Engineer: The target is a glutaredoxin domain-containing protein from Micrococcales.

Target sequence: MTAPVPVTVYSKPSCVQCTATKRHLDRKHITYEEDDATTDGNLAAILSLGHKAAPVVVIAPDGPGSELSWAEYRPDLIDALAENRIDDIRNALDRKAT

Starting nanobody: QVQLVESGGGLVQAGDSLTLSCAASGRTFIIRVMGWFRQHPGKEREFVASISWSGGSTYYADSVKGRFTISRDDVKNMVYLQMNSLKPEDTAVYYCAAKFGDNIKNPYVGYAYWGQGTQVTVSS

A model of the two together, with the target as the first chain:
């Protein structure tokens, strides 16, 4: 029995990919906190993660300071998260394992 | 580009008080929230306290409420953690962290800059 991985979703209104992301997380029974992608502070946070657009999903598999994140609707990563396949997520986000 | 430096750690006895300081330098105008975290040996970092850079809102972990107080000095770009009634279980490396985002209650996202930590050891 392990604690759920903390998940935060930055989203904005009138955002098709944001809706898709939240619906997929809900379908997989993943609990998440939602925050507003459009405030100046949260936009700065998104940019510091290397992303430019909502949605941005942030997970913290090893607690504070362990963030992994992605932008846009990524059903492959949501599925991996639901199955607790965190290393698969790390590998996908690394784009090149060299 | 923000640098954070903690100071004030040390060895104290149970029941003592200690004040930690965190000096922020660089592009500090981008900081929205400052936080203190701690890490016990072999465990994940855990949240201790946070304060908004403006407005003065604070938030505390349940394990430290009533004993610890976070405060700030805007002119000096300093954040403080006053730790009273220290217990052996407060023994940890304490980290200062700077957050761009606005939510003082979510410790899992937005803390982009971290100090190198200061050791606090509380003997019984």

Analyst: Every structure here is predicted, and every binding outcome is inferred from those structures rather than measured.

Engineer: With each chain numbered sequentially, the first step changes the binder's phenylalanine 100 to valine. What happens?

Analyst: Phe100, in CDR3, rests against the target's helical Ala44, Ala45 and Ser48. The substitution is predicted to improve binding and enters the parent sequence. Valine keeps both alanines and gives up Ser48, so a compact side chain may fit this spot more comfortably.

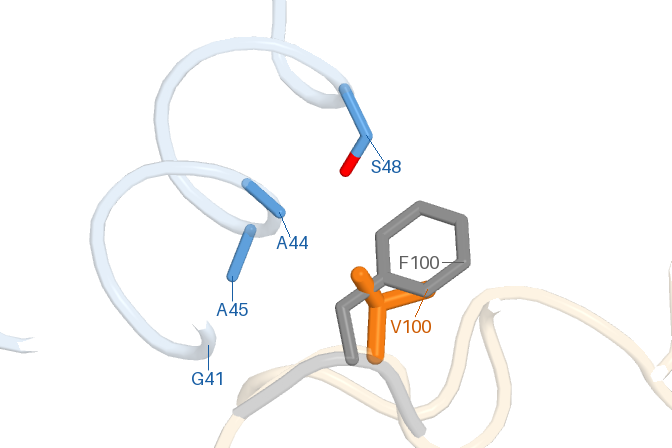
Phenylalanine 100 to valine, with the old side chain gray, the new one orange, and target Ala44, Ala45 and Ser48 blue. Dashes in these pictures mark polar contacts in a single prediction; the text follows the consensus of the predictions, so the two can differ.

Engineer: What about tyrosine 108 to glutamate with valine 109 to glutamate?

Analyst: In CDR3, Tyr108 lies against target Pro6, Ala60, Gly63 and Pro64, and Val109 against the target's strand residues Thr8, Tyr10 and Val58. The pair is predicted to impair binding severely. No reliable pose emerges, plausibly because burying two charges on a largely nonpolar surface is costly.

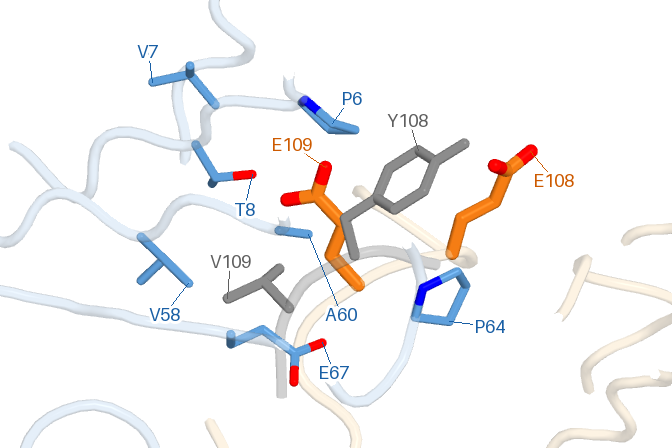
Glutamates 108 and 109 overlaid on the parent pose, near target Pro6, Thr8, Val58 and Pro64.

Engineer: And valine 109 to threonine alone?

Analyst: Replacing the valine that covers target Thr8, Tyr10 and Val58 is predicted to impair binding greatly. The binder's placement becomes uncertain. Threonine trades a methyl for a hydroxyl, and this parent sequence may have little nonpolar contact to spare.

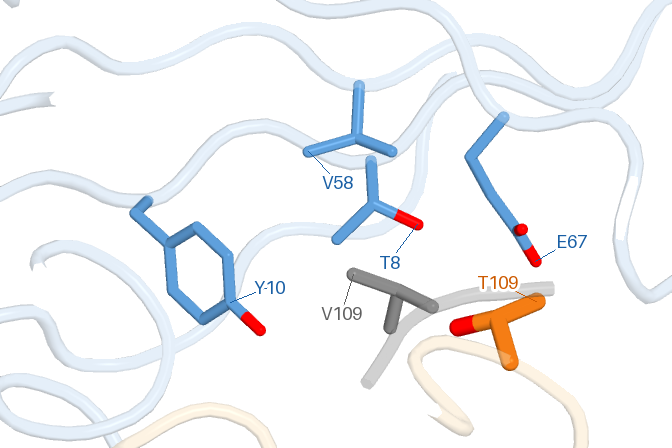
Valine 109 to threonine, overlaid on the parent pose beside target Thr8, Tyr10 and Val58.

Engineer: How do aspartate 102 to glycine and tyrosine 108 to arginine fare?

Analyst: Asp102, in CDR3, hydrogen-bonds to target Thr39, touches Gly41 and bonds through its backbone to Asn42. Tyr108 covers the target's Pro6 and Pro64 patch. Together the substitutions are predicted to impair binding sharply, leaving no dependable pose. Either loss could be responsible.

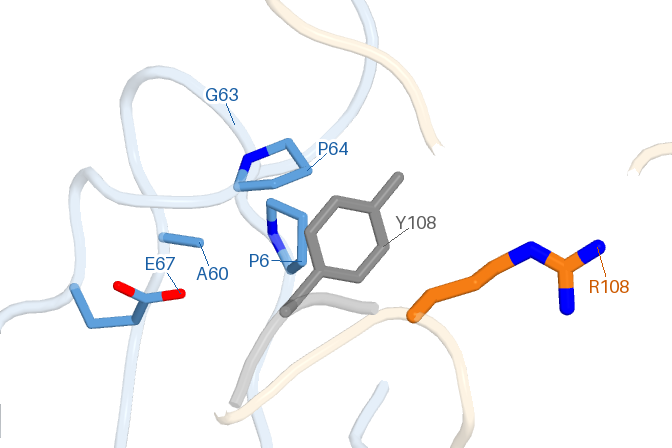
Tyrosine 108 to arginine, overlaid on the parent pose near target Pro6, Ala60 and Pro64.

Engineer: Suppose the only substitution is aspartate 102 to threonine.

Analyst: That replaces the partner of target Thr39, Gly41 and Asn42, and is predicted to impair binding heavily. The complex is unresolved, but I infer that a hydroxyl on a branched side chain cannot stand in for the carboxylate at the start of this helix.

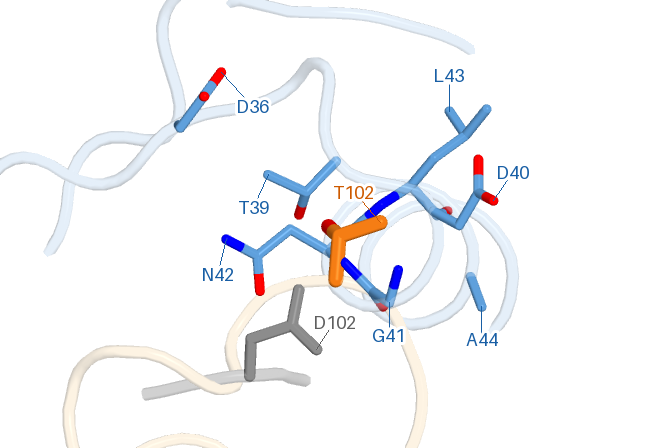
Aspartate 102 to threonine, overlaid on the parent pose by target Thr39, Gly41 and Asn42.

Engineer: What of aspartate 102 to glutamate with tyrosine 108 to phenylalanine?

Analyst: The originals meet the target's Thr39 region and proline patch, respectively. This step is predicted to impair binding greatly, with no trustworthy pose. Charge and ring both survive, so the acid's extra length or the missing hydroxyl may matter.

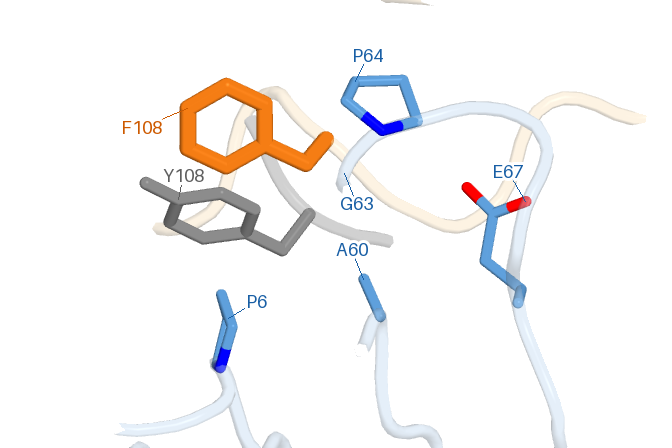
Tyrosine 108 to phenylalanine, with target Pro6, Ala60, Gly63 and Pro64.

Engineer: Next is valine 100 to isoleucine with glycine 101 to arginine.

Analyst: Val100 sits on target Ala44 and Ala45, while its CDR3 neighbor Gly101 grazes target Gly41, Asn42 and Ala45. The combination is predicted to impair binding severely. No clear arrangement results. Arginine may crowd the helix, though isoleucine could contribute.

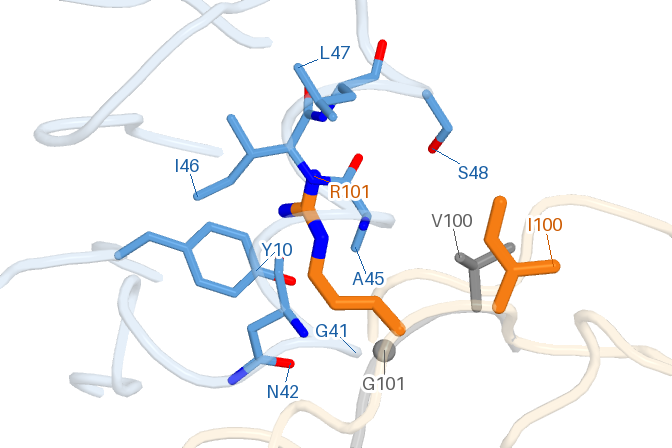
Isoleucine 100 and arginine 101 overlaid on the parent pose, near target Gly41, Asn42 and Ala45.

Engineer: And valine 100 to proline with valine 109 to isoleucine?

Analyst: The first valine contacts the target's helical alanines, the second its Thr8, Tyr10 and Val58. Changing both is predicted to impair binding strongly, and the pose is uncertain. Proline might distort CDR3, or isoleucine might fit the strands poorly.

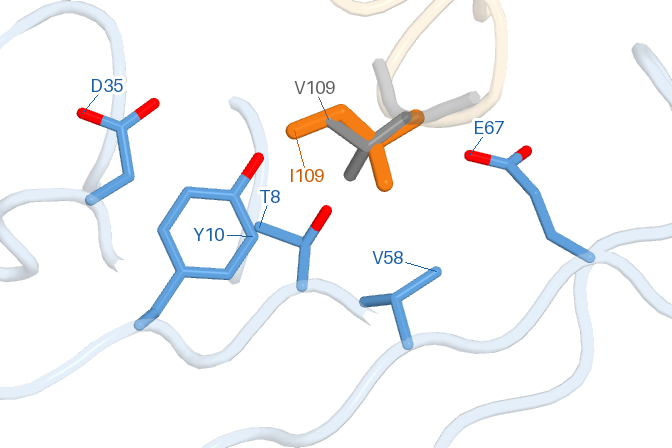
Valine 109 to isoleucine, with target Thr8, Tyr10 and Val58.

Engineer: What does valine 109 to threonine do alongside alanine 112 to phenylalanine?

Analyst: Val109 occupies that same strand patch, and Ala112, in CDR3, has no consistent target contact. This step is predicted to improve binding greatly, and both substitutions join the parent sequence. Thr109 keeps valine's contacts and hydrogen-bonds to target Tyr10, Phe112 reaches target Ala45, Ser48 and Leu49, and Asp102 gains a bond to the backbone of target Gly41. Since threonine alone fares badly, Phe112 makes the difference, probably by adding nonpolar contact on the helix.

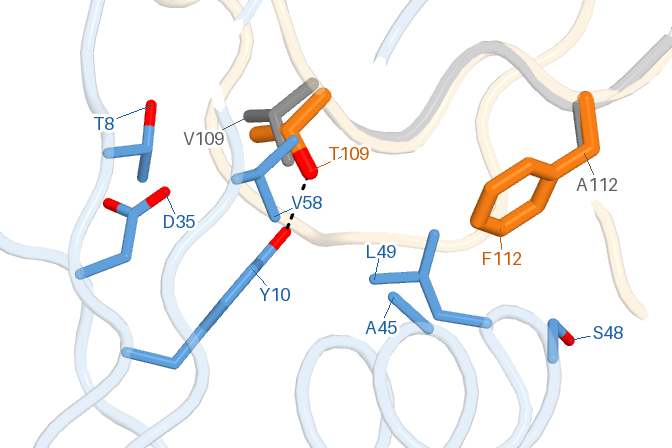
Valine 109 to threonine and alanine 112 to phenylalanine, with target Tyr10, Ala45, Ser48 and Leu49.

Engineer: From there, what about tyrosine 108 to serine?

Analyst: Removing the ring from target Pro6, Ala60, Gly63 and Pro64 is predicted to impair binding sharply. Serine only brushes Pro64, apparently too small to span the patch. Other contacts shift: binder Tyr113 gains a hydrogen bond to target Ser48, while Val100 loses target Ala44.

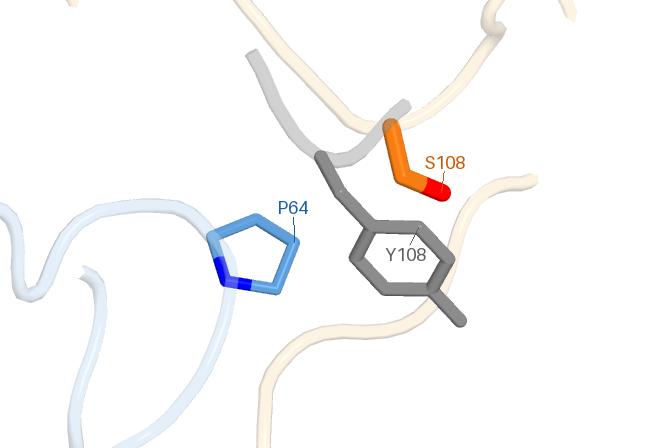
Tyrosine 108 to serine near target Pro64, with the old binder overlaid on the new pose.

Engineer: Then valine 100 to tyrosine with glycine 101 to leucine?

Analyst: Val100 meets target Ala44 and Ala45, and Gly101 skims the same helix. The pair is predicted to impair binding heavily. There is no credible pose, perhaps because the added bulk holds the loop away from the helix.

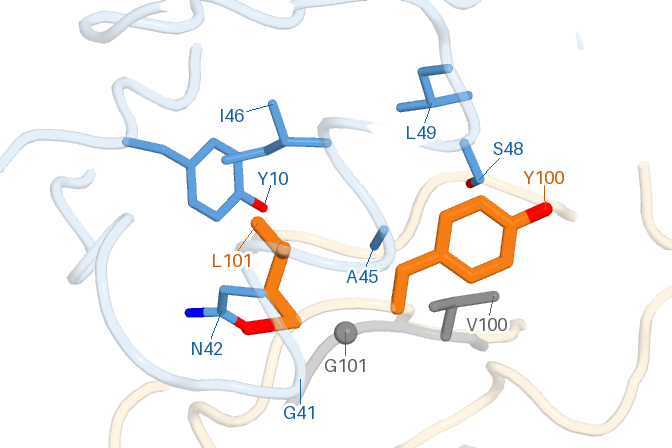
Valine 100 to tyrosine and glycine 101 to leucine, with target Gly41, Asn42 and Ala45.

Engineer: How does threonine 109 to isoleucine compare?

Analyst: Thr109 touches target Thr8, Tyr10 and Val58, with a hydrogen bond to Tyr10. Isoleucine is predicted to impair binding. It retains only Thr8, suggesting that fit matters more here than hydrophobicity.

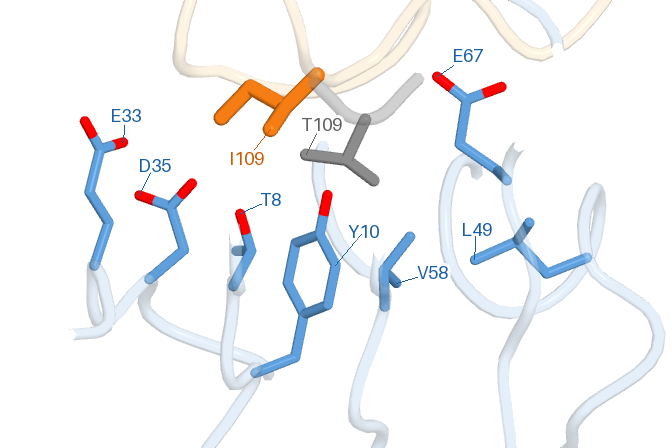
Threonine 109 to isoleucine, with target Thr8, Tyr10 and Val58.

Engineer: And asparagine 106 to aspartate?

Analyst: Asn106, in CDR3, hydrogen-bonds to target Thr8. The substitution is predicted to impair binding severely, with no settled pose. Aspartate lacks the amide's hydrogen-bond donor and may be repelled by target Glu33 and Asp35.

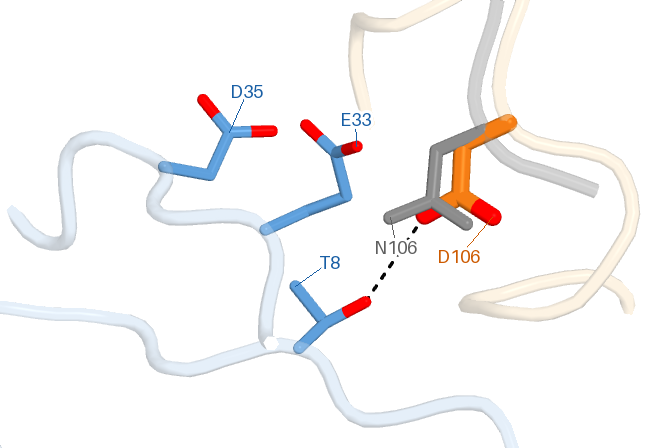
Asparagine 106 to aspartate, with target Thr8, Glu33 and Asp35.

Engineer: What follows from glycine 101 to serine with threonine 109 to leucine?

Analyst: Gly101 lightly touches target Gly41, Asn42 and Ala45, and Thr109 holds the strand patch. This step is predicted to impair binding greatly. Serine keeps the faint contacts. Leucine meets target Tyr10, Ala45, Leu49 and Val58 but loses Thr8 and the hydrogen bond, while Val100 loses target Ala44. Either larger side chain may displace the loop.

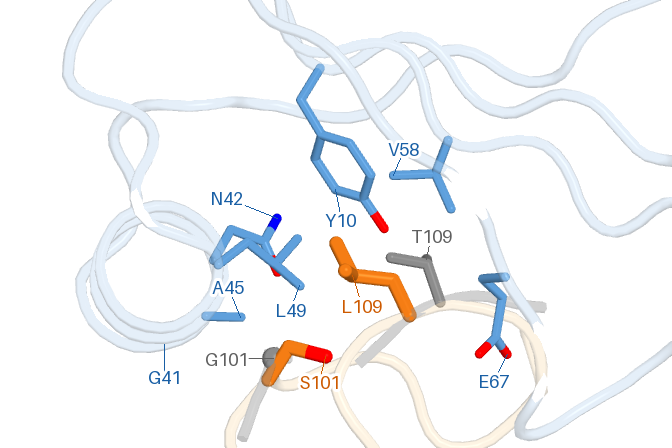
Glycine 101 to serine and threonine 109 to leucine, with target Tyr10, Ala45, Leu49 and Val58.

Engineer: And glycine 101 to serine with phenylalanine 112 to leucine?

Analyst: Gly101 borders the helix where Phe112 covers target Ala45, Ser48 and Leu49. These substitutions are predicted to impair binding strongly, and the binder cannot be placed reliably. Losing the ring, the glycine's flexibility or both could explain it.

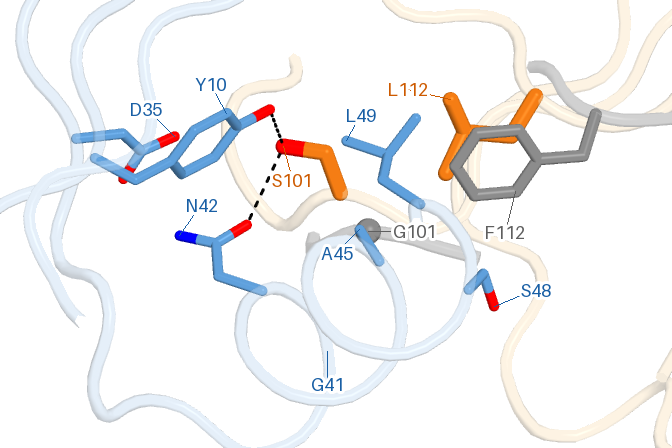
Glycine 101 to serine and phenylalanine 112 to leucine, with target Gly41, Ala45, Ser48 and Leu49.

Engineer: What about arginine 32 to aspartate with aspartate 102 to tyrosine?

Analyst: Arg32, in CDR1, leans on target Gly41, and Asp102 hydrogen-bonds to target Thr39, Gly41 and Asn42. Replacing them is predicted to impair binding sharply. No convincing pose remains. Tyrosine probably cannot reproduce those bonds, and the charge reversal may add to the cost.

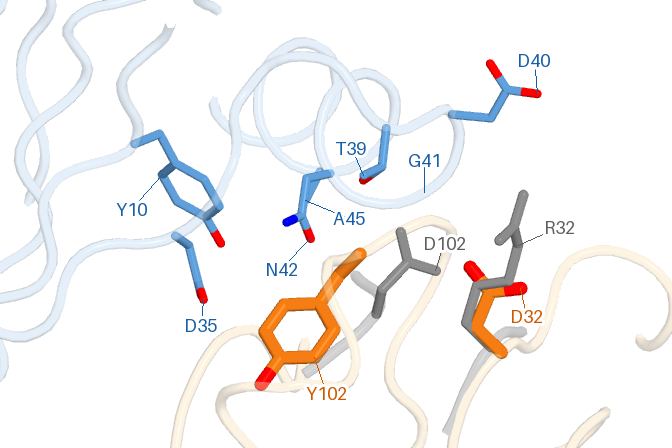
Aspartate 32 and tyrosine 102 overlaid on the parent pose, near target Thr39, Asp40, Gly41 and Asn42.

Engineer: Next is phenylalanine 29 to serine with isoleucine 30 to serine.

Analyst: Neither CDR1 residue touches the target consistently. The pair is predicted to improve binding and is carried into the parent sequence. The serines make no lasting contact either. Elsewhere, the backbone of binder Gly110 gains a hydrogen bond to target Glu67, while Thr109 loses both its bond and its packing with target Tyr10. These contacts do not readily explain the gain.

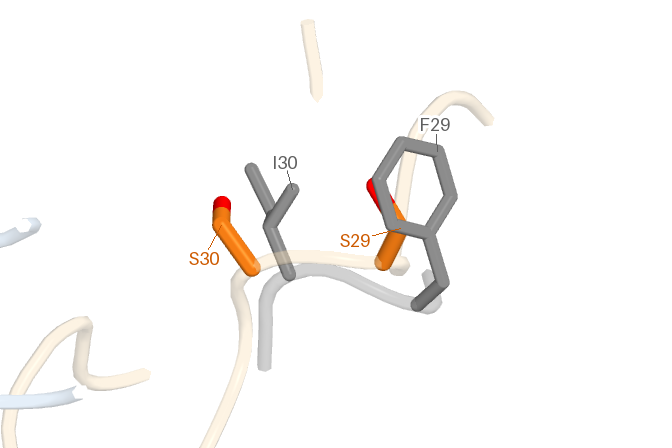
Phenylalanine 29 to serine and isoleucine 30 to serine, with no target residue close enough to draw.

Engineer: How about threonine 109 to isoleucine with phenylalanine 112 to alanine?

Analyst: Thr109 now contacts target Thr8 and Val58, and Phe112 target Ser48 and Leu49. The step is predicted to impair binding heavily and leaves the pose undefined. Alanine probably cannot reach the helix, and isoleucine is already unfavorable alone in the previous parent sequence.

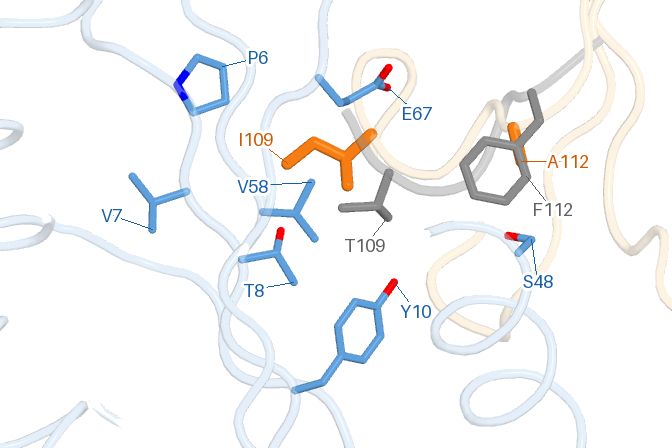
Threonine 109 to isoleucine and phenylalanine 112 to alanine, with target Thr8, Ser48 and Val58.

Engineer: And asparagine 106 to arginine?

Analyst: Exchanging the amide that bonds to target Thr8 is predicted to impair binding severely. No reliable complex forms in the prediction. Despite the nearby acidic target residues, arginine may be too long to preserve that bond.

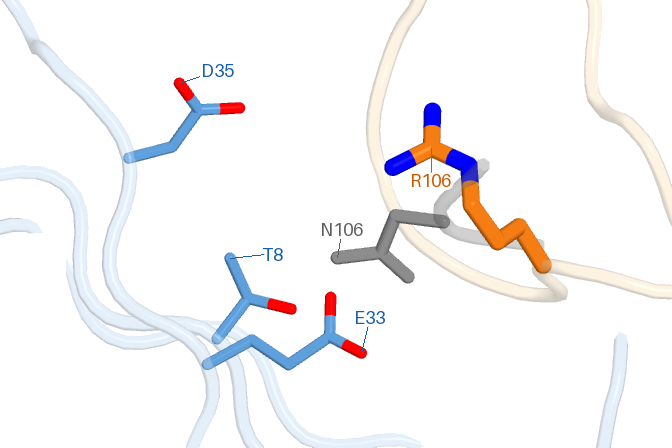
Asparagine 106 to arginine, with target Thr8, Glu33 and Asp35.

Engineer: Which design comes out best overall?

Analyst: The one carrying Ser29, Ser30, Val100, Thr109 and Phe112, a set predicted to improve binding greatly over the start.

Its sequence is: QVQLVESGGGLVQAGDSLTLSCAASGRTSSIRVMGWFRQHPGKEREFVASISWSGGSTYYADSVKGRFTISRDDVKNMVYLQMNSLKPEDTAVYYCAAKVGDNIKNPYTGYFYWGQGTQVTVSS

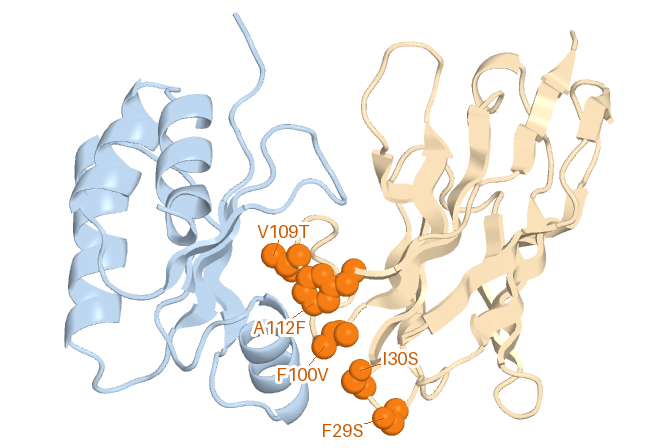
The final complex, with the target pale blue, the binder pale orange and side chains that differ from the start as orange spheres.

Engineer: So what does this target want from a binder?

Analyst: The predictions favor an interface carried mainly by CDR3. On the target's helix, they favor compact Val100 against Ala44 and Ala45, and aromatic Phe112 against Ser48 and Leu49. The target's Pro6 and Pro64 patch suits the broad ring of Tyr108, with the binder's framework Phe37, Arg45 and Trp114 also gathered around Pro64. Binder position 109 suits a small branched side chain over target Thr8 and Val58, with threonine favored only alongside Phe112.

The preferred polar contacts use short side chains: Asp102 for target Thr39 and Asn42, and Asn106 for target Thr8. Binder Asn103 also bonds to target Glu33 and Asp35 in the final model, though no step tests it. Serines at binder positions 29 and 30 are favored as a pair, for unclear reasons.

The predictions argue against shrinking Tyr108, enlarging position 109, charging position 106 or replacing Asp102. Gly101 and Phe112 also look worth keeping, although each is only ever replaced together with another residue.